# Editing a nanobody against an AraC-type DNA-binding protein

The target was an AraC-type DNA-binding domain-containing protein from Bacillales.

Target sequence: MDYFERIQDSIEFIEKNLQGEVKITEISSKSCFSAFHFQRIFQAITGFSVQEYIRSRRLSEAAVLLKETRKNILEIALFFQYGSQEAFTRAFVNHFGLTPANYRRGGTIIKQQKKLTFWITKIR

Starting nanobody, numbered sequentially along the chain: QVQLVESGGGLVQPGRSLRLSCAASGYSISYLAMAWYRQAPGKQRELVASINLRDTTDYADSVKGRFTISRDNGKNTVYLQMNSLKPEDTAVYYCNVFLSDYWGQGTQVTVSS

The two are predicted to dock like this:
């Protein structure tokens, strides 16, 4: 079994579901690994825990919405499964070093996490 | 397909250094976790060093502090700097896309007085 392909399949599943609840058991079932084995392989290849990857991706997509839309900050927070604007703001500050509001207003460049893609053979 | 070509092996005296290179083509290593393995005669192939997508490295206990894996994404090349070489390091060294079937041909390292 190509672990490489299985991890990419799980990344595709995560990416389709960033705005919803993503459970490790759902992710691992797509990979045909146990949840435990999947998480160890995921971290060994990517350098992320599964939850760290999800959080980083959600915050990065939220940053895109802050710049590209006029959605209020609470709306963005709820879209990415934060329970409040305050929770979202804390996560955004911890991750990027500035508030969502300040990021929206300013020209600060942040390092966003892009979707991981490590397929090296032809993909349909 | 990714292709991996190792170089830099050779015969050296104990205590000396070598730097192995693994030139990749066909895909960018910036999207890959990469590894070095080695196989001594009559032994199983063993993981020596790995580098993941976030540049976190890991090493076999037998080489910690002496070997360093690194990569240059601009040159699409992975390196293994081997310092303080010992006769026990004698092996064929293989570059590998970590946890895949993509292997280089190997390069021989022989450490002998």
């Amino acid at each position: 079994m190509d672990y490489f392909e299985r991890i990419q399949d799980s990344i595709e599943f995560i990416e389709k579901n960033l705005q919803g609840e993503v459970k490790i058991t759902e992710i691992s079932s797509k990979s045909c690994f146990s949840a435990f084995h999947f998480q160890r392989i995921f971290q060994a290849i990517t350098g992320f825990s599964v939850q760290e990857y999800i959080r980083s991706r959600r915050l990065s997509e939220a940053a895109v919405l802050l710049k590209e839309t006029r959605k209020n900050i609470l709306e963005i927070a709820l879209f990415f499964q934060y329970g409040s604007q305050e929770a979202f703001t804390r996560a955004f500050v911890n991750h990027f070093g500035l508030t969502p509001a300040n990021y929206r207003r300013g020209g600060t460049i942040i390092k966003q996490q892009k979707k991981l893609t490590f397929w090296i053979t032809k993909i349909r | 397909q990714v292709q991996l070509v190792e170089s830099g092996g050779g015969l050296v005296q104990p205590g000396r250094s070598l730097r192995l290179s693994c030139a990749a083509s066909g895909y960018s290593i910036s999207y890959l976790a990469m590894a070095w393995y080695r196989q001594a005669p009559g032994k199983q192939r063993e993981l020596v060093a790995s580098i993941n997508l976030r540049d976190t490295t890991d090493y076999a206990d037998s080489v910690k502090g002496r070997f360093t894996i690194s990569r240059d994404n601009g040159k699409n090349t992975v390196y293994l700097q081997m310092n303080s070489l010992k006769p026990e390091d004698t092996a064929v060294y293989y570059c590998n896309v970590f946890l895949s079937d993509y292997w280089g041909q190997g390069t021989q390292v022989t450490v002998s007085s």

All structures and changes in binding were computed predictions, not measurements.

1. With asparagine in place of the binder's Leu53, the predicted interaction suffered greatly compared with the template (the best design so far, here the starting nanobody). In CDR2, Leu53 had formed a backbone hydrogen bond with target Ile45 and rested against Thr46, Leu116 and Phe118. The mutant could not be placed reliably, suggesting that an amide suited this largely nonpolar patch poorly.

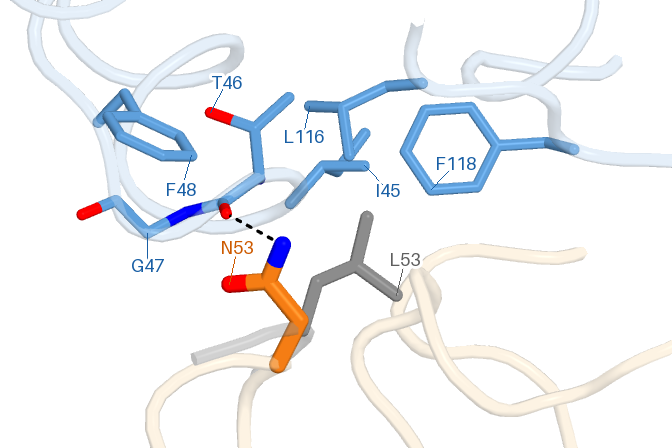
Asparagine (orange) in place of Leu53 (gray), with target residues including Ile45, Leu116 and Phe118 in blue. These views use one predicted model apiece and draw its polar contacts as dashes; a bond that most other predictions lack is treated as absent in the text.

2. Relative to the template, a mutant with tyrosine in place of Leu32 and lysine in place of Leu53 was predicted to bind far worse. Leu32, in CDR1, had touched target Phe4 and Ile120. No dependable pose emerged. A charge beside target Leu116 and Phe118 was a plausible cause, but neither edit was tested alone.

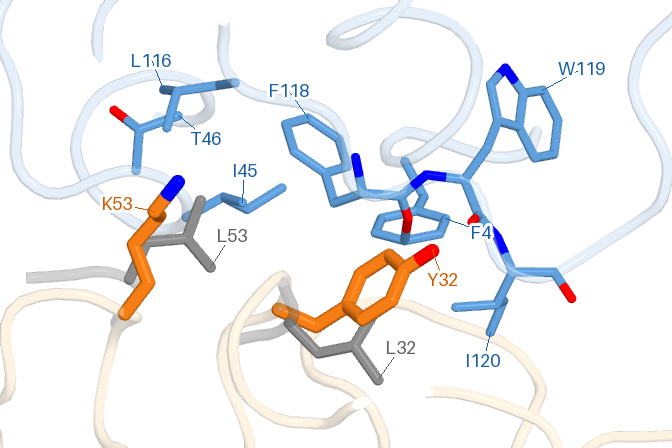
Tyr32 and Lys53 laid onto the template's pose, near target Phe4, Leu116, Phe118 and Ile120.

3. With tryptophan in place of Leu32 and valine in place of Leu53, computed affinity hardly moved, and the template stayed. Trp32 reached target Phe4, Ile7, Gln8 and Ile45 but left Ile120. The shorter Val53 kept the backbone bond and the contact with target Thr46, losing Leu116 and Phe118. Elsewhere, binder Tyr102 met target Phe4, and binder Asp101 approached the target's like-charged Asp2. Gains and losses may have cancelled.

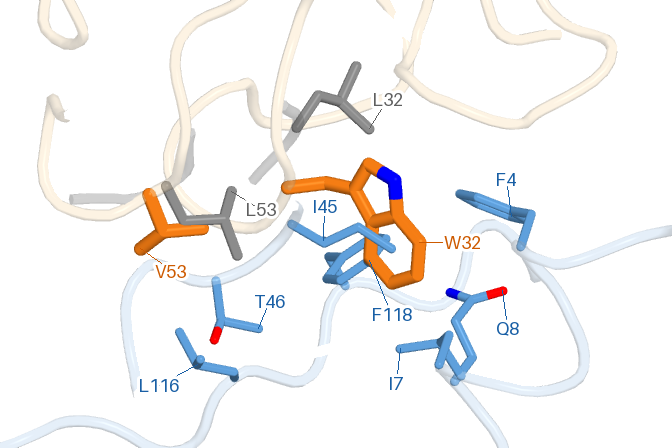
Trp32 and Val53 with target Phe4, Ile7, Gln8, Ile45 and Thr46.

4. The mutant with phenylalanine in place of Asn52 was expected to bind far less tightly than the template. This CDR2 asparagine had lain against target Thr46 and Gly47, where a helix gives way to a loop. A ring may have been too bulky there, though no trustworthy pose was available to confirm it.

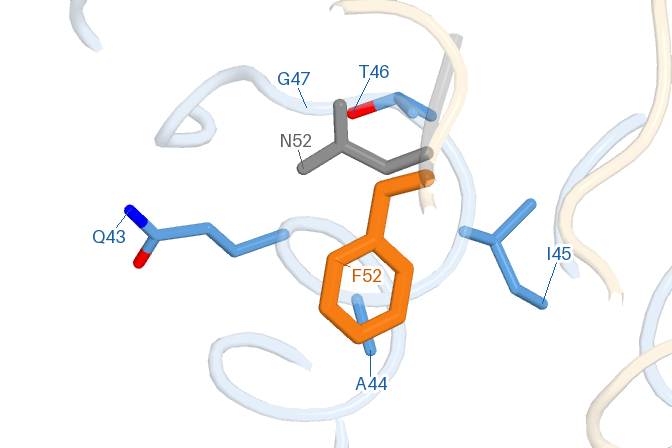
Phenylalanine in place of Asn52, near target Ile45, Thr46 and Gly47.

5. Carrying serine in place of Asp101, the binder was predicted to bind better and became the template. In CDR3, Asp101 had made no consistent contact, whereas serine hydrogen-bonded to target Asp2 through both backbone and side chain. Trading a negative charge for a small hydroxyl probably let the loop settle beside this acidic residue.

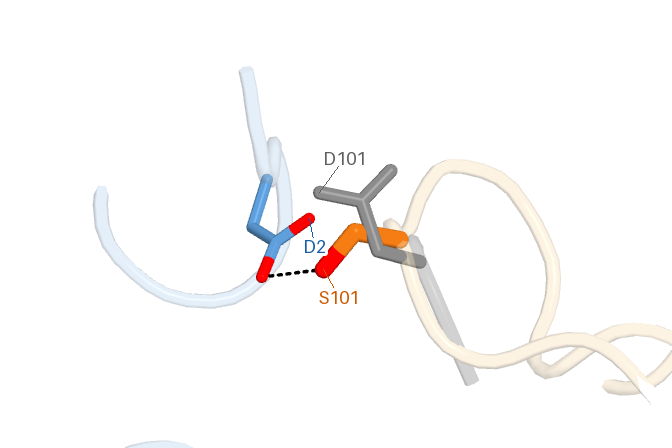
Serine in place of Asp101, beside target Asp2.

6. A binder with leucine in place of Tyr31 and asparagine in place of Arg54 greatly underperformed the template in predicted binding and had no reliable pose. Tyr31, in CDR1, had only grazed target Phe4, Thr117 and Phe118. Arg54, in CDR2, had hydrogen-bonded to the backbone of target Gly47, leaned on Phe48 and formed a salt bridge with Glu52. Losing arginine's reach and charge seemed the likelier cause, but the edits were not separated.

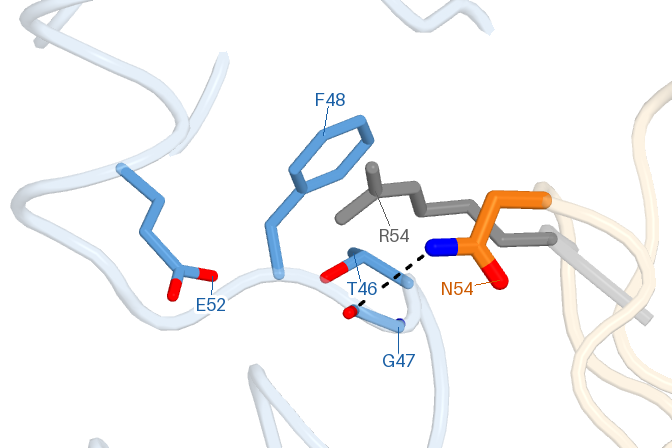
Asparagine in place of Arg54, near target Gly47, Phe48 and Glu52.

7. The modelled interaction suffered heavily with isoleucine in place of Ser101, and the binder's position became uncertain. Isoleucine has no hydroxyl to offer target Asp2, and its branched side chain may also have disturbed the backbone bond to that residue.

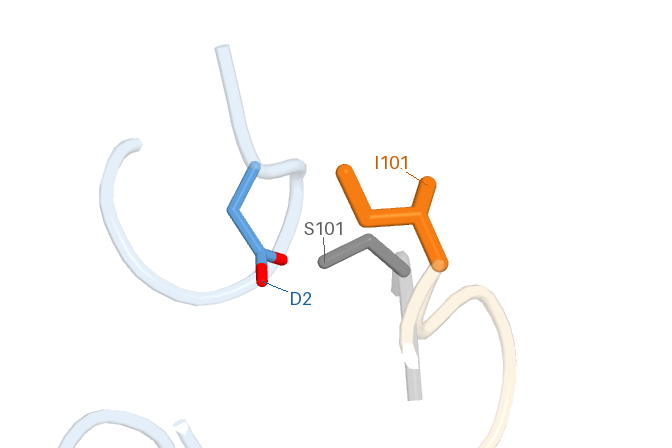
Isoleucine in place of Ser101, with target Asp2.

8. Relative to the template, proline in place of Leu53 gave far worse predicted binding and no convincing pose. Proline lacks an amide hydrogen and restricts the main chain, so it may have disrupted the backbone bond to target Ile45 as well as the packing against Leu116 and Phe118.

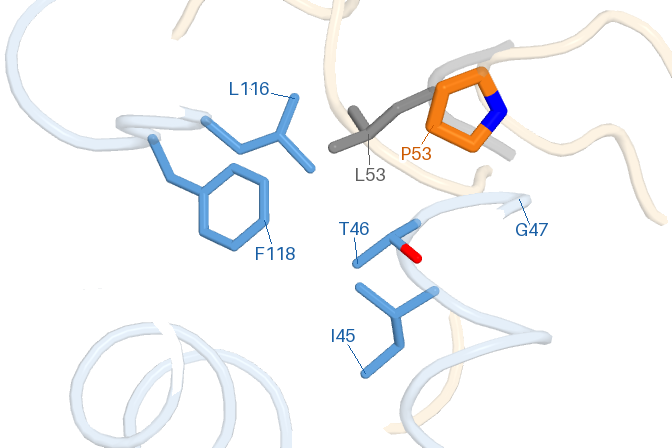
Proline in place of Leu53, near target Ile45, Leu116 and Phe118.

9. With leucine in place of Asn52 and valine in place of Leu53, computed affinity fell steeply. Both original residues had touched target Thr46, and the mutant found no secure placement. Valine had been tolerated alongside Trp32 on the earlier template, so suspicion fell on Leu52, another hydrophobic replacement for the polar asparagine, though this pair could not prove it.

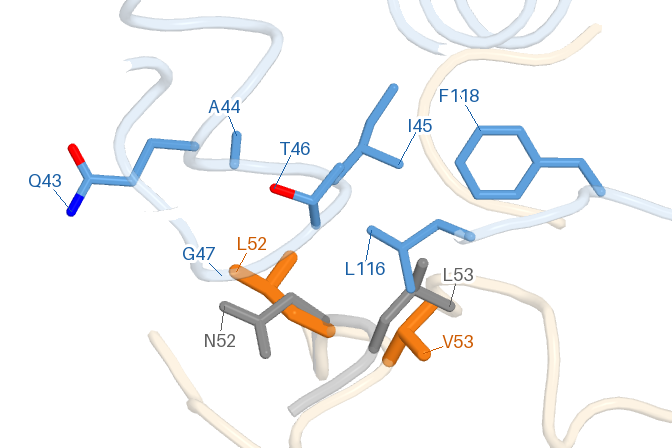
Leu52 and Val53 laid onto the template's pose, near target Ile45, Thr46 and Gly47.

10. The mutant with valine in place of Phe98 was expected to bind much less tightly and could not be docked with confidence. This CDR3 residue had merely brushed target Phe4 and Ala44, so its contacts did not explain so large a loss. The ring may have supported the loop's shape.

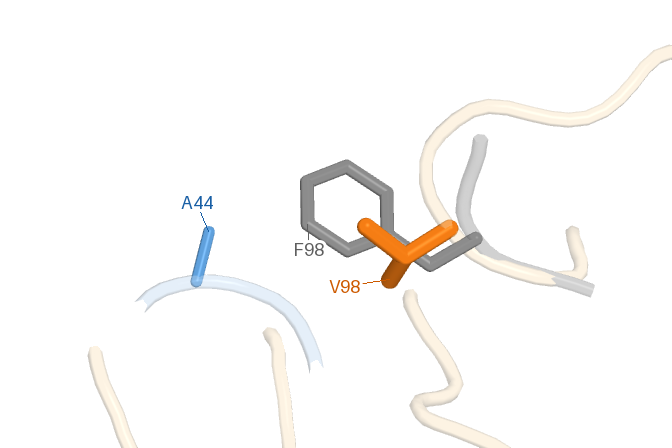
Valine in place of Phe98, near target Ala44.

11. Carrying leucine in place of Tyr27 and methionine in place of Leu32, the binder bound better in the prediction, and both CDR1 edits joined Ser101 in the template. Tyr27 had rested on target Trp119, Ile120 and Ile123, while Leu27 only skimmed Trp119. Position 32 exchanged target Ile120 for Phe4, Phe118 and Trp119, and binder Tyr102 also lost Ile120. Flexible methionine plausibly fitted well among those aromatic rings, but the gain belonged to the pair.

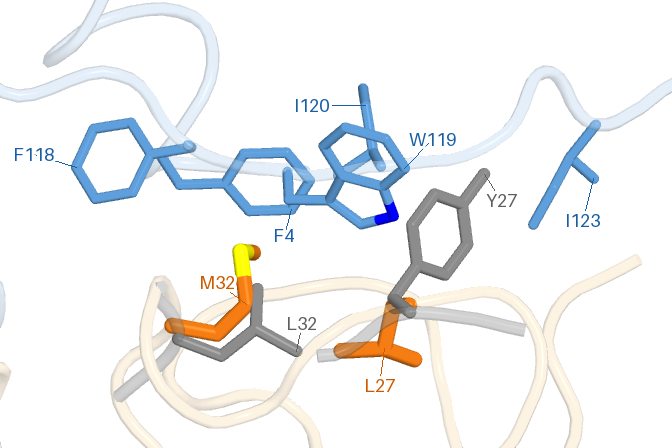
Leu27 and Met32 with target Phe4, Phe118, Trp119, Ile120 and Ile123.

12. A binder with leucine in place of Ser101 fell far short of the template in computed binding, leaving no credible pose. Like isoleucine, leucine could not reproduce serine's side-chain bond to target Asp2, which strengthened the inference that this position needed something small and polar.

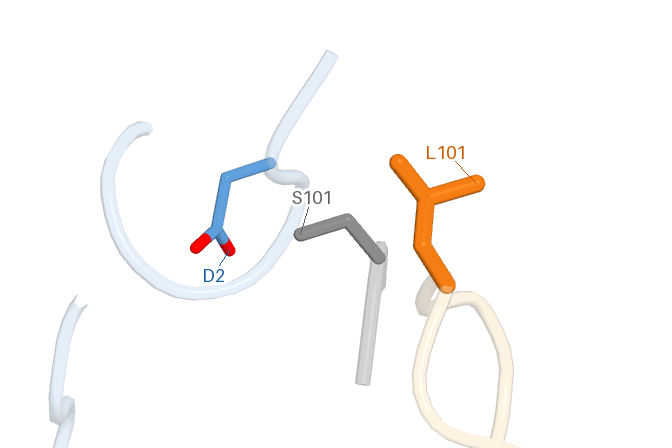
Leucine in place of Ser101, with target Asp2.

13. The predicted interaction suffered badly with alanine in place of Leu99. This CDR3 leucine had nestled against target Tyr3 and Ile45 and paired its backbone with Tyr3. Alanine still touched both, but the hydrogen bond disappeared, as did binder Tyr102's contact with target Phe4. The larger side chain probably held the loop in register.

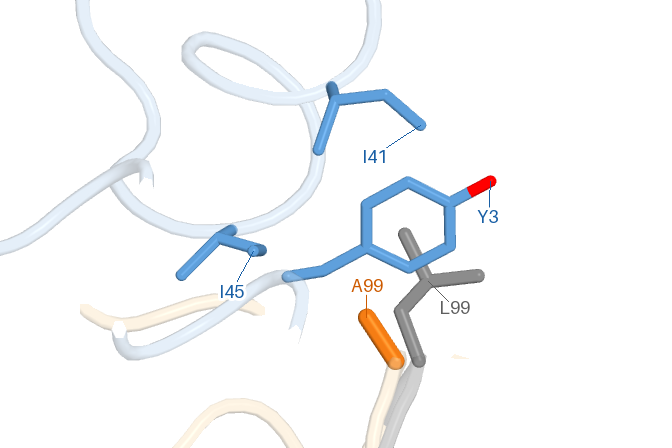
Alanine in place of Leu99, near target Tyr3, Ile41 and Ile45.

14. Relative to the template, the mutant with glutamine in place of Met32 was predicted to bind worse. Methionine's packing on target Phe4, Phe118 and Trp119 gave way to glancing contacts with these and Ile120, while binder Phe98 lost target Ala44. Since the two side chains are similar in length, glutamine's polarity was the likely drawback.

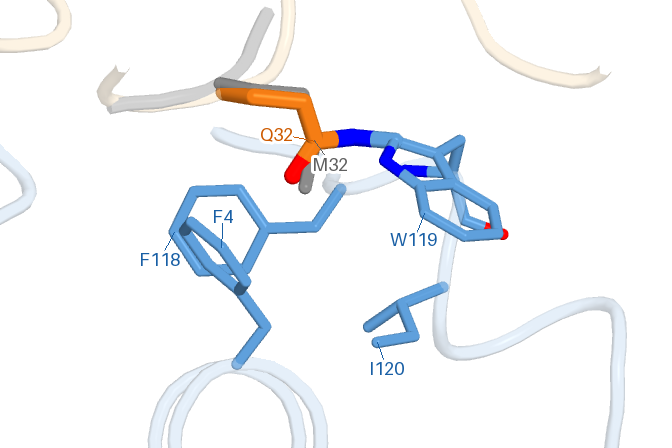
Glutamine in place of Met32, near target Phe4, Phe118 and Trp119.

15. With aspartate in place of Ser100, modelled affinity dropped sharply. This CDR3 serine had sat against target Asp2 and Phe4, whereas aspartate made no lasting contact. Binder Leu99 lost its backbone bond to target Tyr3 and its contact with Ile45, which binder Leu53 now packed against. Binder Ser101 also lost its backbone bond to Asp2. Repulsion between the two aspartates probably displaced the loop.

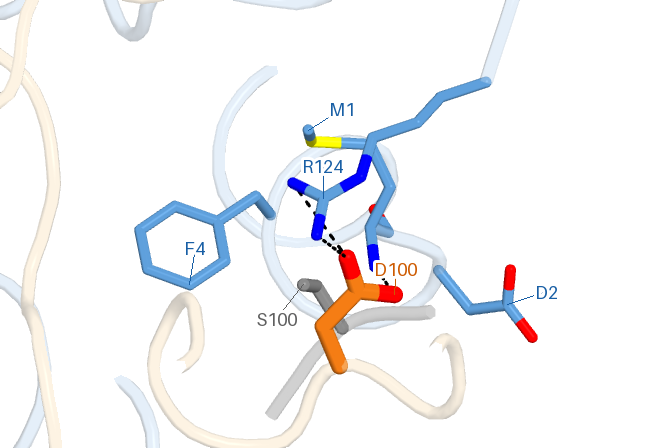
Aspartate in place of Ser100, near target Met1, Asp2 and Phe4.

16. The mutant with threonine in place of Val97 and asparagine in place of Tyr102 was expected to bind far more weakly, and its pose was unresolved. Both CDR3 residues had contacted target Phe4, with Tyr102 also reaching Ile123. The more polar replacements may have covered these hydrophobic residues poorly, though each edit's share was unknown.

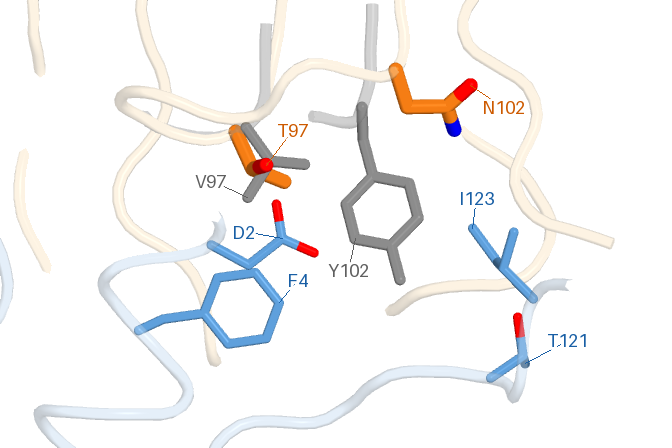
Thr97 and Asn102 laid onto the template's pose, near target Phe4 and Ile123.

17. Carrying valine in place of Leu99 and threonine in place of Ser100, the binder was computed to bind far worse, with no reliable placement. The original pair had covered target Asp2, Tyr3, Phe4 and Ile45. Both replacements branch close to the main chain, which may have distorted the backbone pairing with Tyr3, but either could have been responsible.

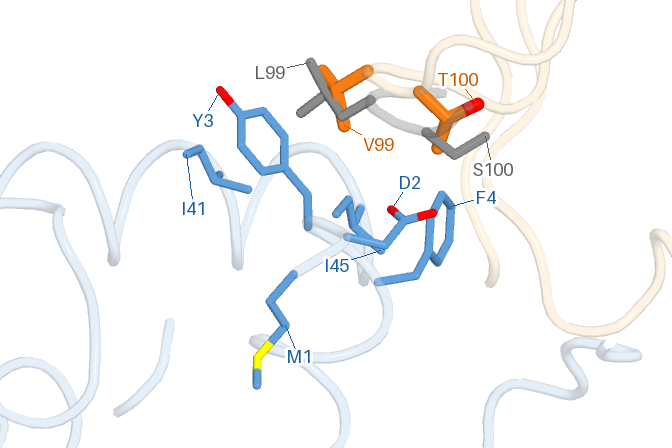
Val99 and Thr100 with target Asp2, Tyr3, Phe4 and Ile45.

18. A binder with leucine in place of Ser28 outperformed the template in predicted binding, and the edit was kept. Ser28 had no regular partner, while leucine lay against target Trp119 and formed a backbone hydrogen bond with it. Binder Gly26 gained a backbone bond to target Thr121, and binder Val2 and Leu27 settled onto Ile120. Hydrophobic contact with the tryptophan probably helped align CDR1 along this target loop.

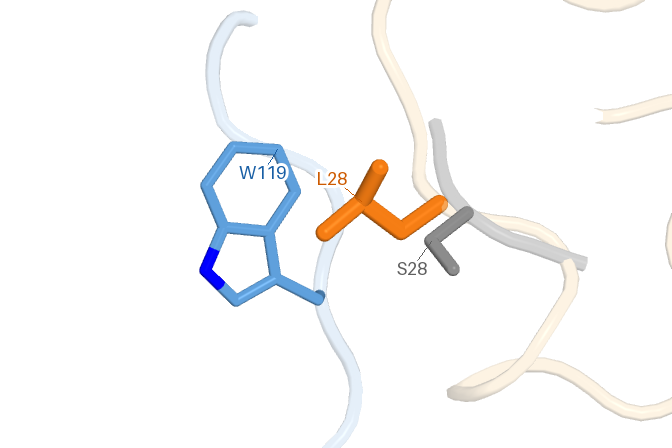
Leucine in place of Ser28, beside target Trp119.

The best design combined Leu27, Leu28, Met32 and Ser101. It was predicted to bind far better than the starting nanobody, through a confidently modelled interface.

Final sequence: QVQLVESGGGLVQPGRSLRLSCAASGLLISYMAMAWYRQAPGKQRELVASINLRDTTDYADSVKGRFTISRDNGKNTVYLQMNSLKPEDTAVYYCNVFLSSYWGQGTQVTVSS

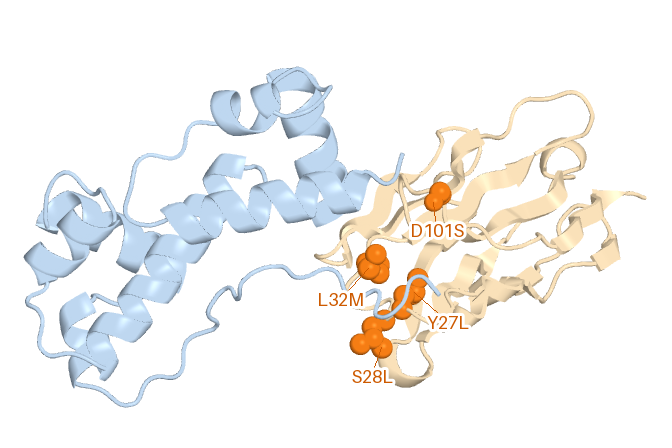
The final complex, with the target pale blue, the binder pale orange and the changed side chains as orange spheres.

Overall, the predictions favored a binder that joined backbone hydrogen bonds to hydrophobic packing in three places. Along the target's Phe118 to Thr121 loop, they favored nonpolar CDR1 side chains: leucine at 28 and methionine at 32, the latter introduced together with Leu27. Around target Ile45 to Gly47, they favored compact, polar Asn52 and aliphatic Leu53, probably with Arg54 reaching target Glu52. At target Asp2 to Phe4, they favored leucine at 99 and small, uncharged serines at 100 and 101, with Phe98 retained and Val97 and Tyr102 covering Phe4.

The changes to avoid were negative charge near target Asp2, larger hydrophobic residues at binder positions 52 or 101, an amide at 32, polar residues or proline at 53, and smaller side chains at 98 or 99.